# Side-chain changes in a minibinder against an Orc1/Cdc6 protein

A lone phenylalanine is the only aromatic residue at this site on an Orc1/Cdc6 family replication initiation protein from Natronoarchaeaceae. The mostly helical surface around it mixes aliphatic, polar and acidic side chains.

Target sequence: MSDVTERLTLLALVCLADQGETPAHAEKVSATCRTQLVDASVDPTDKAVVRRLKRLADTEYVDQTRIDDQSPVGKGNPAYRLAVDVETALEPFVTERQIAKVVESIESDGS

Starting 92-residue minibinder: SEEEEEEIEELYAEIEALIEELRRKVGKRKSPHKRVLKKIKRLVKDTFKIYKLLAKKVSKKMKKVVAKIFKNQFKPMLEILKRFLKKILRRQ

Structure prediction before any mutation:
Amino acid sequence: MSDVTERLTLLALVCLADQGETPAHAEKVSATCRTQLVDASVDPTDKAVVRRLKRLADTEYVDQTRIDDQSPVGKGNPAYRLAVDVETALEPFVTERQIAKVVESIESDGS
Amino acid sequence: SEEEEEEIEELYAEIEALIEELRRKVGKRKSPHKRVLKKIKRLVKDTFKIYKLLAKKVSKKMKKVVAKIFKNQFKPMLEILKRFLKKILRRQ
Repeated sequence: MSDVTERLTLLALVCLADQGETPAHAEKVSATCRTQLVDASVDPTDKAVVRRLKRLADTEYVDQTRIDDQSPVGKGNPAYRLAVDVETALEPFVTERQIAKVVESIESDGS
Repeated sequence: SEEEEEEIEELYAEIEALIEELRRKVGKRKSPHKRVLKKIKRLVKDTFKIYKLLAKKVSKKMKKVVAKIFKNQFKPMLEILKRFLKKILRRQ
């Protein structure tokens, strides 16, 4: 969950879930990253997004559907969805505890 | 909601003002404090940037959820920084 592409991929799934468009195939997730979440100088390739989706699917955050997932499109291709609610999915993006640790390091550093 | 969005914007502005006050009080002392405050500023800015990105893209119902999550992040950040400022002022 530490690299920019993986973070964008997870955020794309949040947006797609909100839009009622999950489970989603990797192409849709990649397009969402590119068209809706372009904020950084990162433009991930489809291959890079697929790699992150597979990695996320090994966590508690994302489920993968393989066989006859959704009949409309991409039959036989993996589709991905959030396995947790949005609040849980966004936990990796909250930095309050990191700030507390950084402040504590100043207080103990003494110099 | 619009009320929660305004609250988050105000919290962020207050946090940024506090960080700048801290940077000024730390001054030329150096070295680990200055670098730490720069890191804190970046973390706060990145958190707010993620909030703004999501709030712009999601539905009204989801925007309320996102706002609650990030408000619960910014409030403790502000309190942490207020306590830190008090400790620095105690030395002055």

All structures are computed, and every binding outcome is inferred from them rather than measured. Each trial modifies the parent, the best design so far.

## Trial 1: Met62 to Ala, Phe84 to Leu

Substituting Met62 to Ala and Phe84 to Leu reduces predicted affinity. In the parent's helix 3, Met62 rests on target Asp18 and Val86, and Phe84 covers target Val103 and Ile106. The variant cannot be placed reliably, but smaller side chains plausibly bury less surface. Neither change is kept.

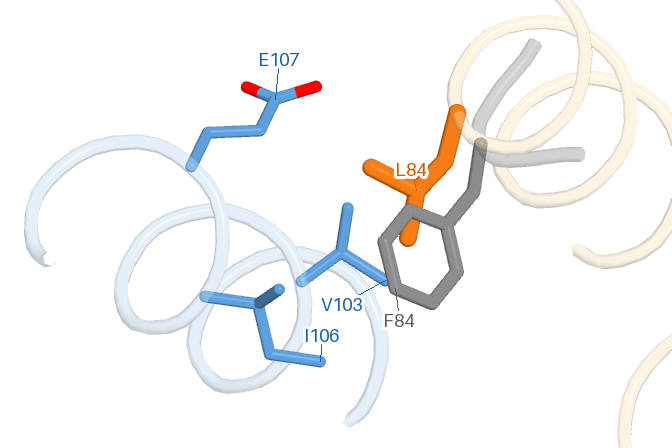
Binder Phe84 (gray) to Leu (orange), with target Val103, Ile106 and Glu107 in blue. These views use one predicted model apiece and draw its polar contacts as dashes; some don't hold up in repeat predictions, and the text doesn't count them.

## Trial 2: Leu54 to Lys, Gln73 to Tyr

For Leu54 to Lys with Gln73 to Tyr, predicted binding is much lower. Binder Leu54, in helix 2, lies against target Leu11 and Leu90, while Gln73, in helix 3, meets target Val94. No dependable complex emerges, though burying a charge among leucines is a likely cost. The parent stands.

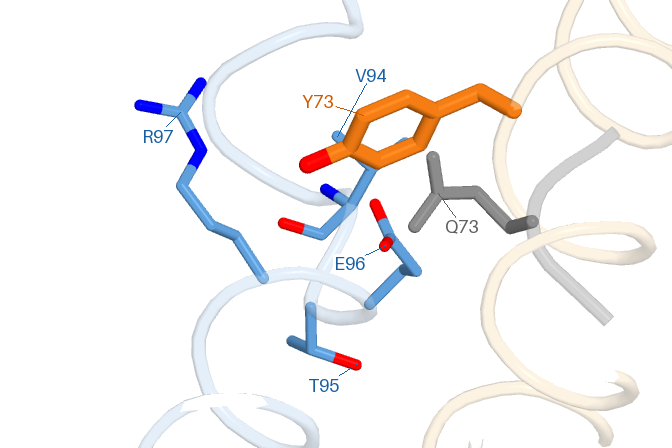
Gln73 to Tyr, overlaid on the parent's pose, near target Val94, Thr95 and Glu96.

## Trial 3: Glu3 to Arg, Ile69 to Leu

Changing Glu3 to Arg and Ile69 to Leu has essentially no effect on predicted binding. Position 3, in helix 1, makes no lasting target contact with either side chain. In helix 3, residue 69 shifts from target Glu87 to Leu90, apparently an even trade. Neither change is carried forward.

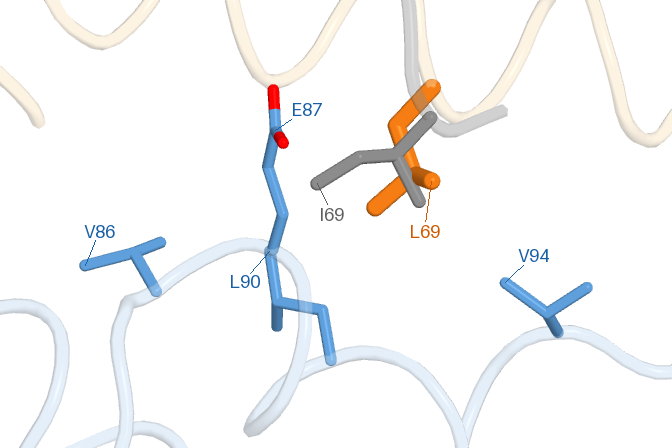
Ile69 to Leu near target Val86, Glu87, Leu90 and Val94.

## Trial 4: Gln73 to Ile, Pro76 to Tyr

Under Gln73 to Ile and Pro76 to Tyr, modelled affinity moves downward. The original helix 3 residues touch target Val94 and Glu96, respectively. Branching or bulk may fit poorly here, although the variant's placement is too uncertain to tell. Both changes are dropped.

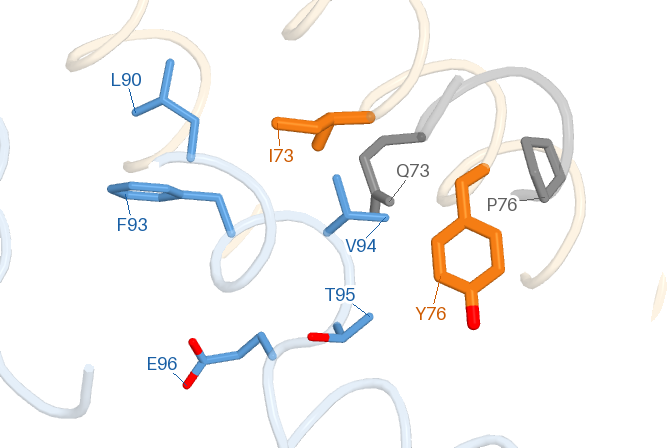
Gln73 to Ile and Pro76 to Tyr near target Val94, Thr95 and Glu96.

## Trial 5: Leu53 to Ile, Ser59 to Thr

Leu53 to Ile with Ser59 to Thr is predicted to give a poorer binder. Leu53, in helix 2, leans on target Leu37, and the binder's loop residue Ser59 hydrogen-bonds to target Asp18 through both backbone and side chain. Both replacements branch close to the backbone and may disturb this geometry, but no reliable model shows how. The parent is retained.

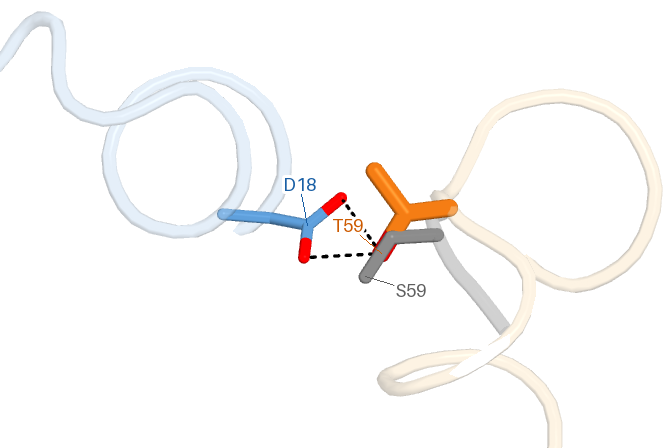
Ser59 to Thr beside target Asp18.

## Trial 6: Leu54 to Met

Compared with the parent, the Leu54 to Met variant ranks lower for predicted binding and is discarded. Its bound arrangement is unresolved. This isolated change suggests that target Leu11 and Leu90 favor leucine's shape, since methionine is also hydrophobic but is longer and more flexible.

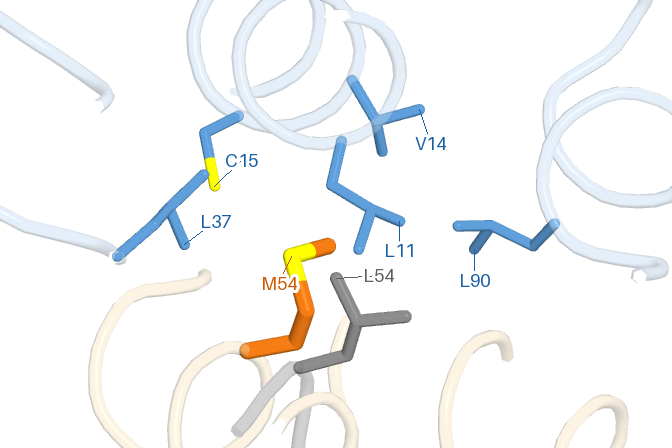
Leu54 to Met near target Leu11, Val14 and Leu90.

## Trial 7: Ile50 to Thr, Lys57 to Asn

Substituting Ile50 to Thr and Lys57 to Asn greatly enhances predicted affinity. In helix 2, Thr50 keeps isoleucine's contact with target Phe93 and adds Leu11. Asn57 preserves lysine's packing against target Gln36 and its hydrogen bond to that residue's backbone, and also reaches target Leu37. Smaller side chains may let the helix settle closer, but neither change can be credited alone. This variant becomes the parent.

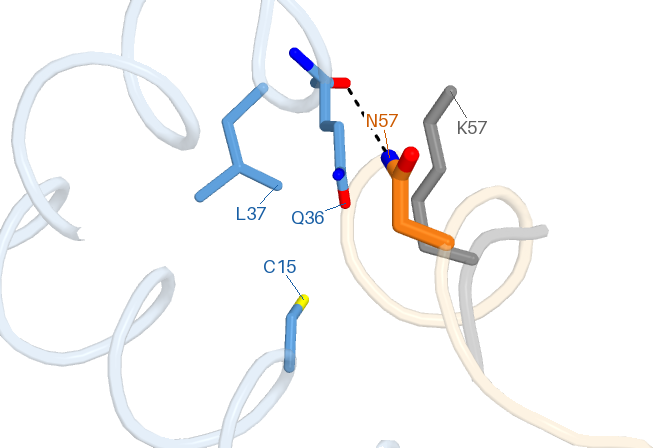
Lys57 to Asn near target Cys15, Gln36 and Leu37.

## Trial 8: Leu43 to Phe, Gln73 to Glu

For Leu43 to Phe with Gln73 to Glu, computed binding is lower. Residue 43, in helix 2, keeps target Ile99 but trades Gln98 for Val94 and Glu96. Glu73 still meets target Val94 but lacks glutamine's hydrogen bond to the Thr95 backbone. Binder Thr47 also switches its hydrogen bond from target Thr95 to the Phe93 backbone. Added bulk, or an acid near target Glu96, may drive this rearrangement. Neither change is kept.

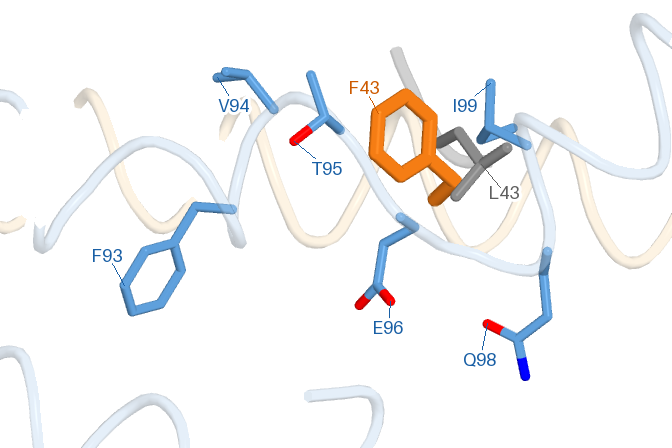
Leu43 to Phe near target Val94, Glu96, Gln98 and Ile99.

## Trial 9: Gln73 to Ser, Arg91 to Trp

Changing Gln73 to Ser and Arg91 to Trp improves predicted binding. Ser73 stays against target Val94 and hydrogen-bonds to Glu96 instead of the Thr95 backbone. Binder Phe70 gains contact with Val94, while binder Lys49 leaves target Asp39. At the end of helix 3, Arg91 only grazes target Glu107 and Gly110, and tryptophan finds no stable partner. The contacts point toward serine, though its effect is not isolated. Both changes carry forward.

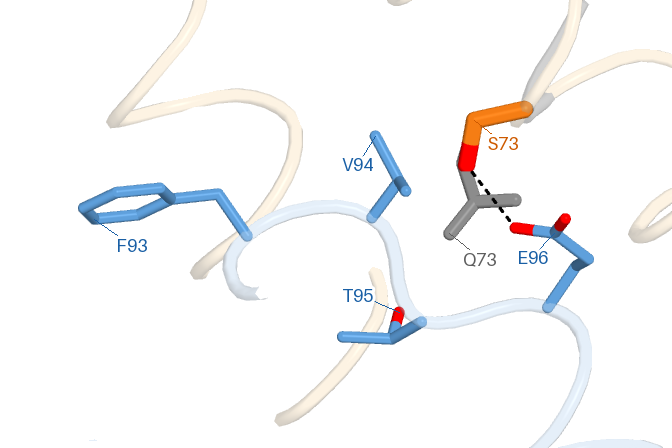
Gln73 to Ser near target Val94, Thr95 and Glu96.

## Trial 10: Thr47 to Asp, Ser59 to Tyr

Under Thr47 to Asp and Ser59 to Tyr, expected affinity falls sharply. In the parent, Thr47 of helix 2 hydrogen-bonds to target Thr95, as Ser59 does to target Asp18. The variant has no trustworthy pose, but a charge and a large ring probably substitute poorly for these compact hydroxyl side chains. The parent stands.

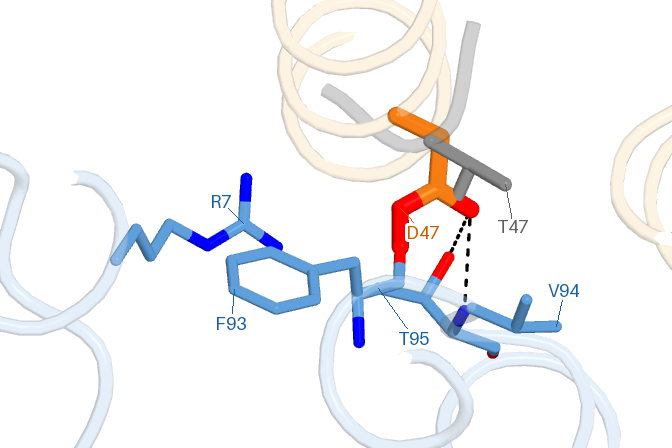
Thr47 to Asp near target Arg7, Phe93 and Thr95.

## Trial 11: Ile40 to Leu, Leu54 to Phe

Ile40 to Leu with Leu54 to Phe is predicted to give a much poorer binder. In helix 2, Ile40 sits on target Ile99 and Val102, and Leu54 nestles among target Leu11, Val14 and Leu90. The new contacts are uncertain. A preference for leucine's shape at 54 would fit the earlier trials, although Leu40 may contribute. Both changes are dropped.

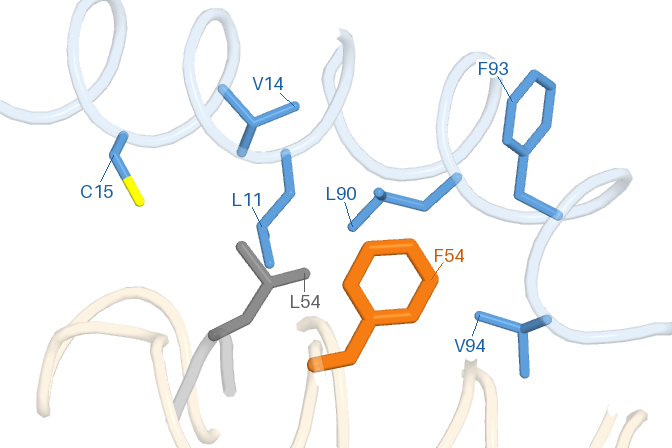
Leu54 to Phe near target Leu11, Val14, Leu90 and Phe93.

## Trial 12: Met62 to Arg, Met77 to Asn

The variant with Met62 to Arg and Met77 to Asn ranks far below the parent for predicted binding and is discarded. Binder Met62 touches target Asp18 and Val86, while Met77, also in helix 3, spans target Thr95, Glu96 and Ile99. Polar replacements presumably sacrifice nonpolar packing, though no credible complex confirms this.

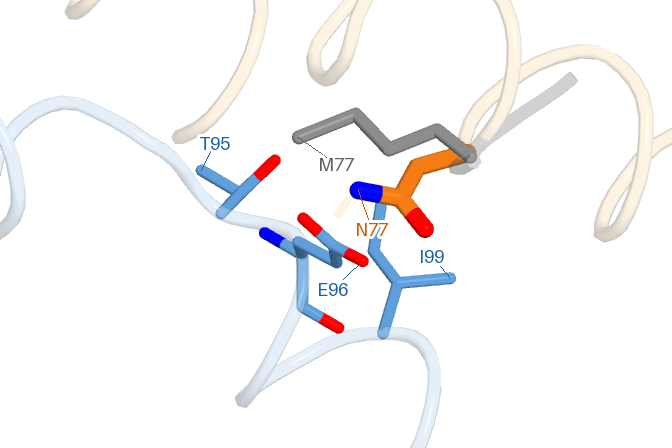
Met77 to Asn near target Thr95, Glu96 and Ile99.

## Trial 13: Val36 to Lys

The Val36 to Lys substitution enhances predicted affinity. From helix 2, lysine retains valine's contacts with target Val102 and Ile106, adds packing and a hydrogen bond to Ser105, and forms a salt bridge with Asp109. Binder His33 and Leu37 also gain contact with target Asp109 and Ile106, respectively. Lysine's hydrocarbon stem seems to cover the nonpolar patch while its tip reaches polar partners beyond. This variant becomes the parent.

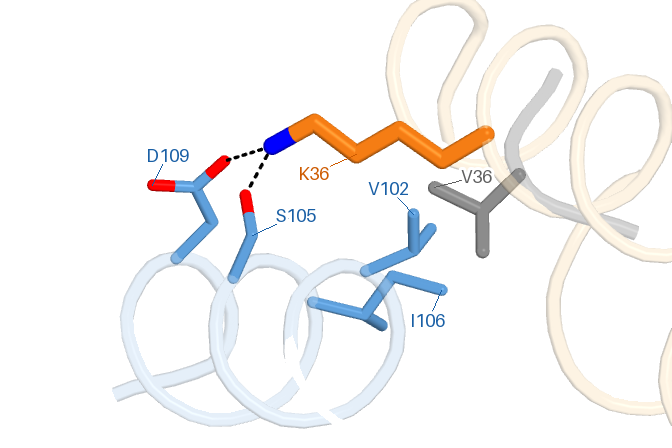
Val36 to Lys near target Val102, Ser105, Ile106 and Asp109.

## Trial 14: Val26 to Ile, Asn57 to Glu

For Val26 to Ile with Asn57 to Glu, predicted binding is much lower. Residue 26, in helix 1, stays outside the interface. Glu57 merely brushes target Gln36 and Leu37 and loses the backbone hydrogen bond, and distant packing, including binder Ile40 on target Ile99, also disappears. A plausible cause is that glutamate lacks asparagine's hydrogen-bond donor. The parent is retained.

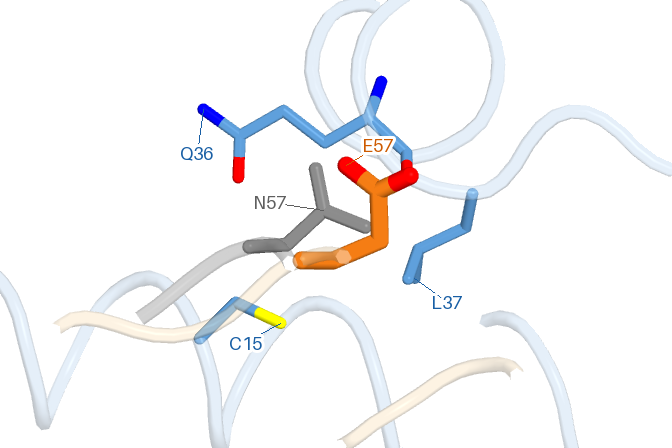
Asn57 to Glu near target Cys15, Gln36 and Leu37.

## Trial 15: Lys36 to Gln, Met62 to Val

Changing Lys36 to Gln and Met62 to Val leaves predicted binding about the same. Gln36 loses the salt bridge but still covers target Val102 and Ile106 and hydrogen-bonds to Ser105. Val62 keeps target Asp18 and gives up Val86. The salt bridge and the Val86 contact thus appear dispensable, unless the changes offset each other. Neither is kept.

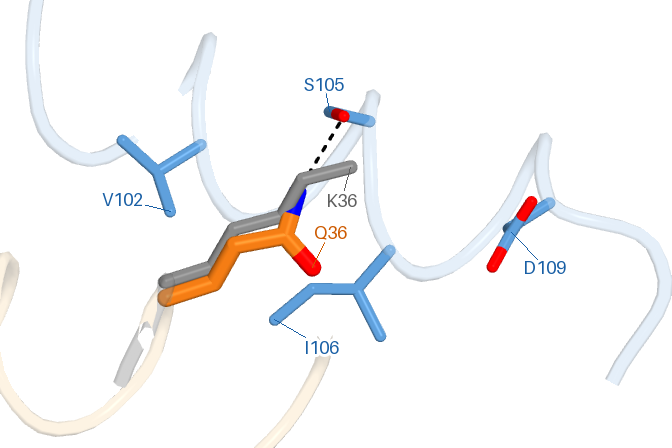
Lys36 to Gln near target Val102, Ser105, Ile106 and Asp109.

## Trial 16: Asn57 to Arg, Ser59 to Phe

Under Asn57 to Arg and Ser59 to Phe, modelled affinity drops steeply. The parent residues hydrogen-bond to the target's Gln36 backbone and to Asp18, respectively. Without a reliable pose the cause is conjectural: arginine may be too long, and phenylalanine has no hydroxyl. The parent stands.

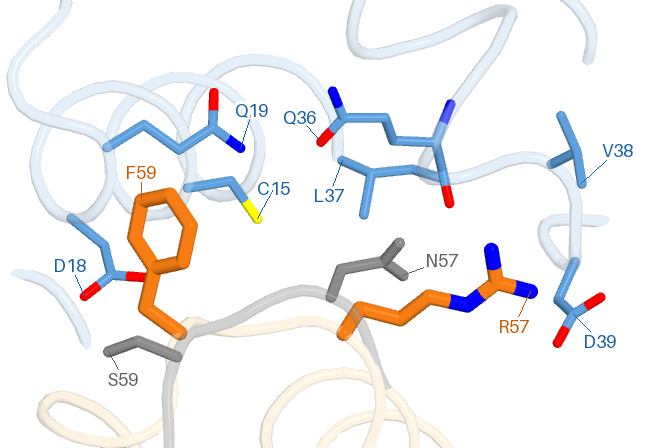
Asn57 to Arg and Ser59 to Phe, overlaid on the parent's pose, near target Asp18, Gln36 and Leu37.

## Trial 17: Val26 to Phe, Leu53 to Met

Val26 to Phe with Leu53 to Met is predicted to give a far poorer binder. Residue 53 keeps target Leu37 but swaps Asp39 for Leu8. Binder Ser73 loses its bond to target Glu96, and helix 2 loses some packing on target Ile99 and Ile106. Methionine may shift the helix, or Phe26, although outside the interface, may strain the binder's fold. Both changes are dropped.

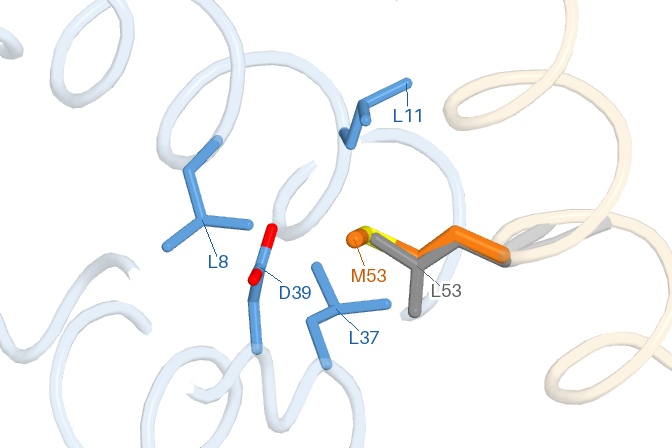
Leu53 to Met near target Leu8, Leu37 and Asp39.

## Trial 18: Lys30 to Asn, Phe70 to His

The variant with Lys30 to Asn and Phe70 to His ranks far below the parent for predicted binding and is discarded. Loop residue 30 has no persistent target partner in either form. In helix 3, histidine loses phenylalanine's contact with target Val94, suggesting that a nonpolar ring matters there, although the loop change is not excluded.

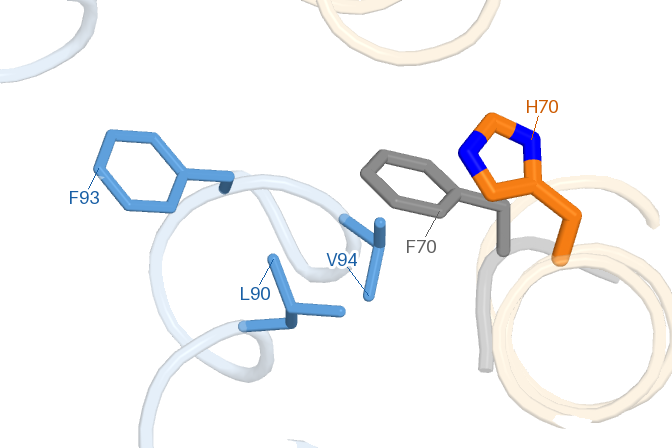
Phe70 to His near target Leu90, Phe93 and Val94.

## The final design and the target's preferences

The best design, from trial 13, carries Val36 to Lys, Ile50 to Thr, Lys57 to Asn, Gln73 to Ser and Arg91 to Trp. Its predicted binding is far better than the starting design's, and its interface is modelled with confidence.

Final sequence: SEEEEEEIEELYAEIEALIEELRRKVGKRKSPHKRKLKKIKRLVKDTFKTYKLLAKNVSKKMKKVVAKIFKNSFKPMLEILKRFLKKILRWQ

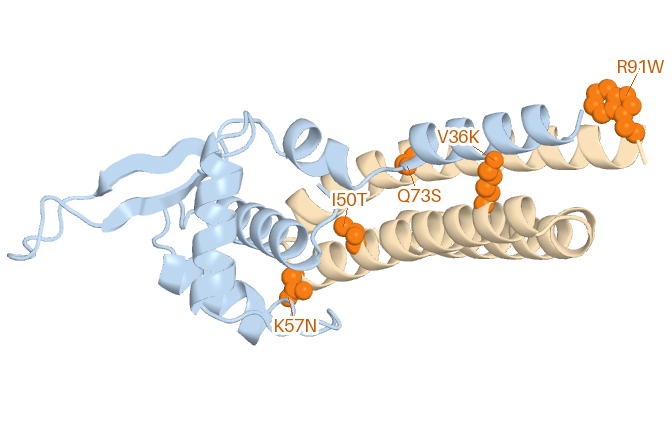
The final complex, with the target pale blue, the binder pale orange and side chains differing from the start as orange spheres.

The predictions favor a largely nonpolar face on binder helices 2 and 3. Leucine at 54, against target Leu11 and Leu90, is the clearest preference. Paired changes also support keeping Ile40, Leu53, Phe70, Met77 and Phe84, which cover aliphatic target residues, while position 62 appears to accept methionine or valine.

They also favor compact polar side chains on the binder: Thr47 for target Thr95, Thr50 beside Phe93, Asn57 for the Gln36 backbone, Ser59 for Asp18 and Ser73 for Glu96. Position 36 suits a long side chain whose polar tip reaches target Ser105. Mostly on the evidence of paired changes, the predictions disfavor bulk at 59 and 73, acids at 47, 57 and 73, and polar replacements at 54, 62, 70 and 77.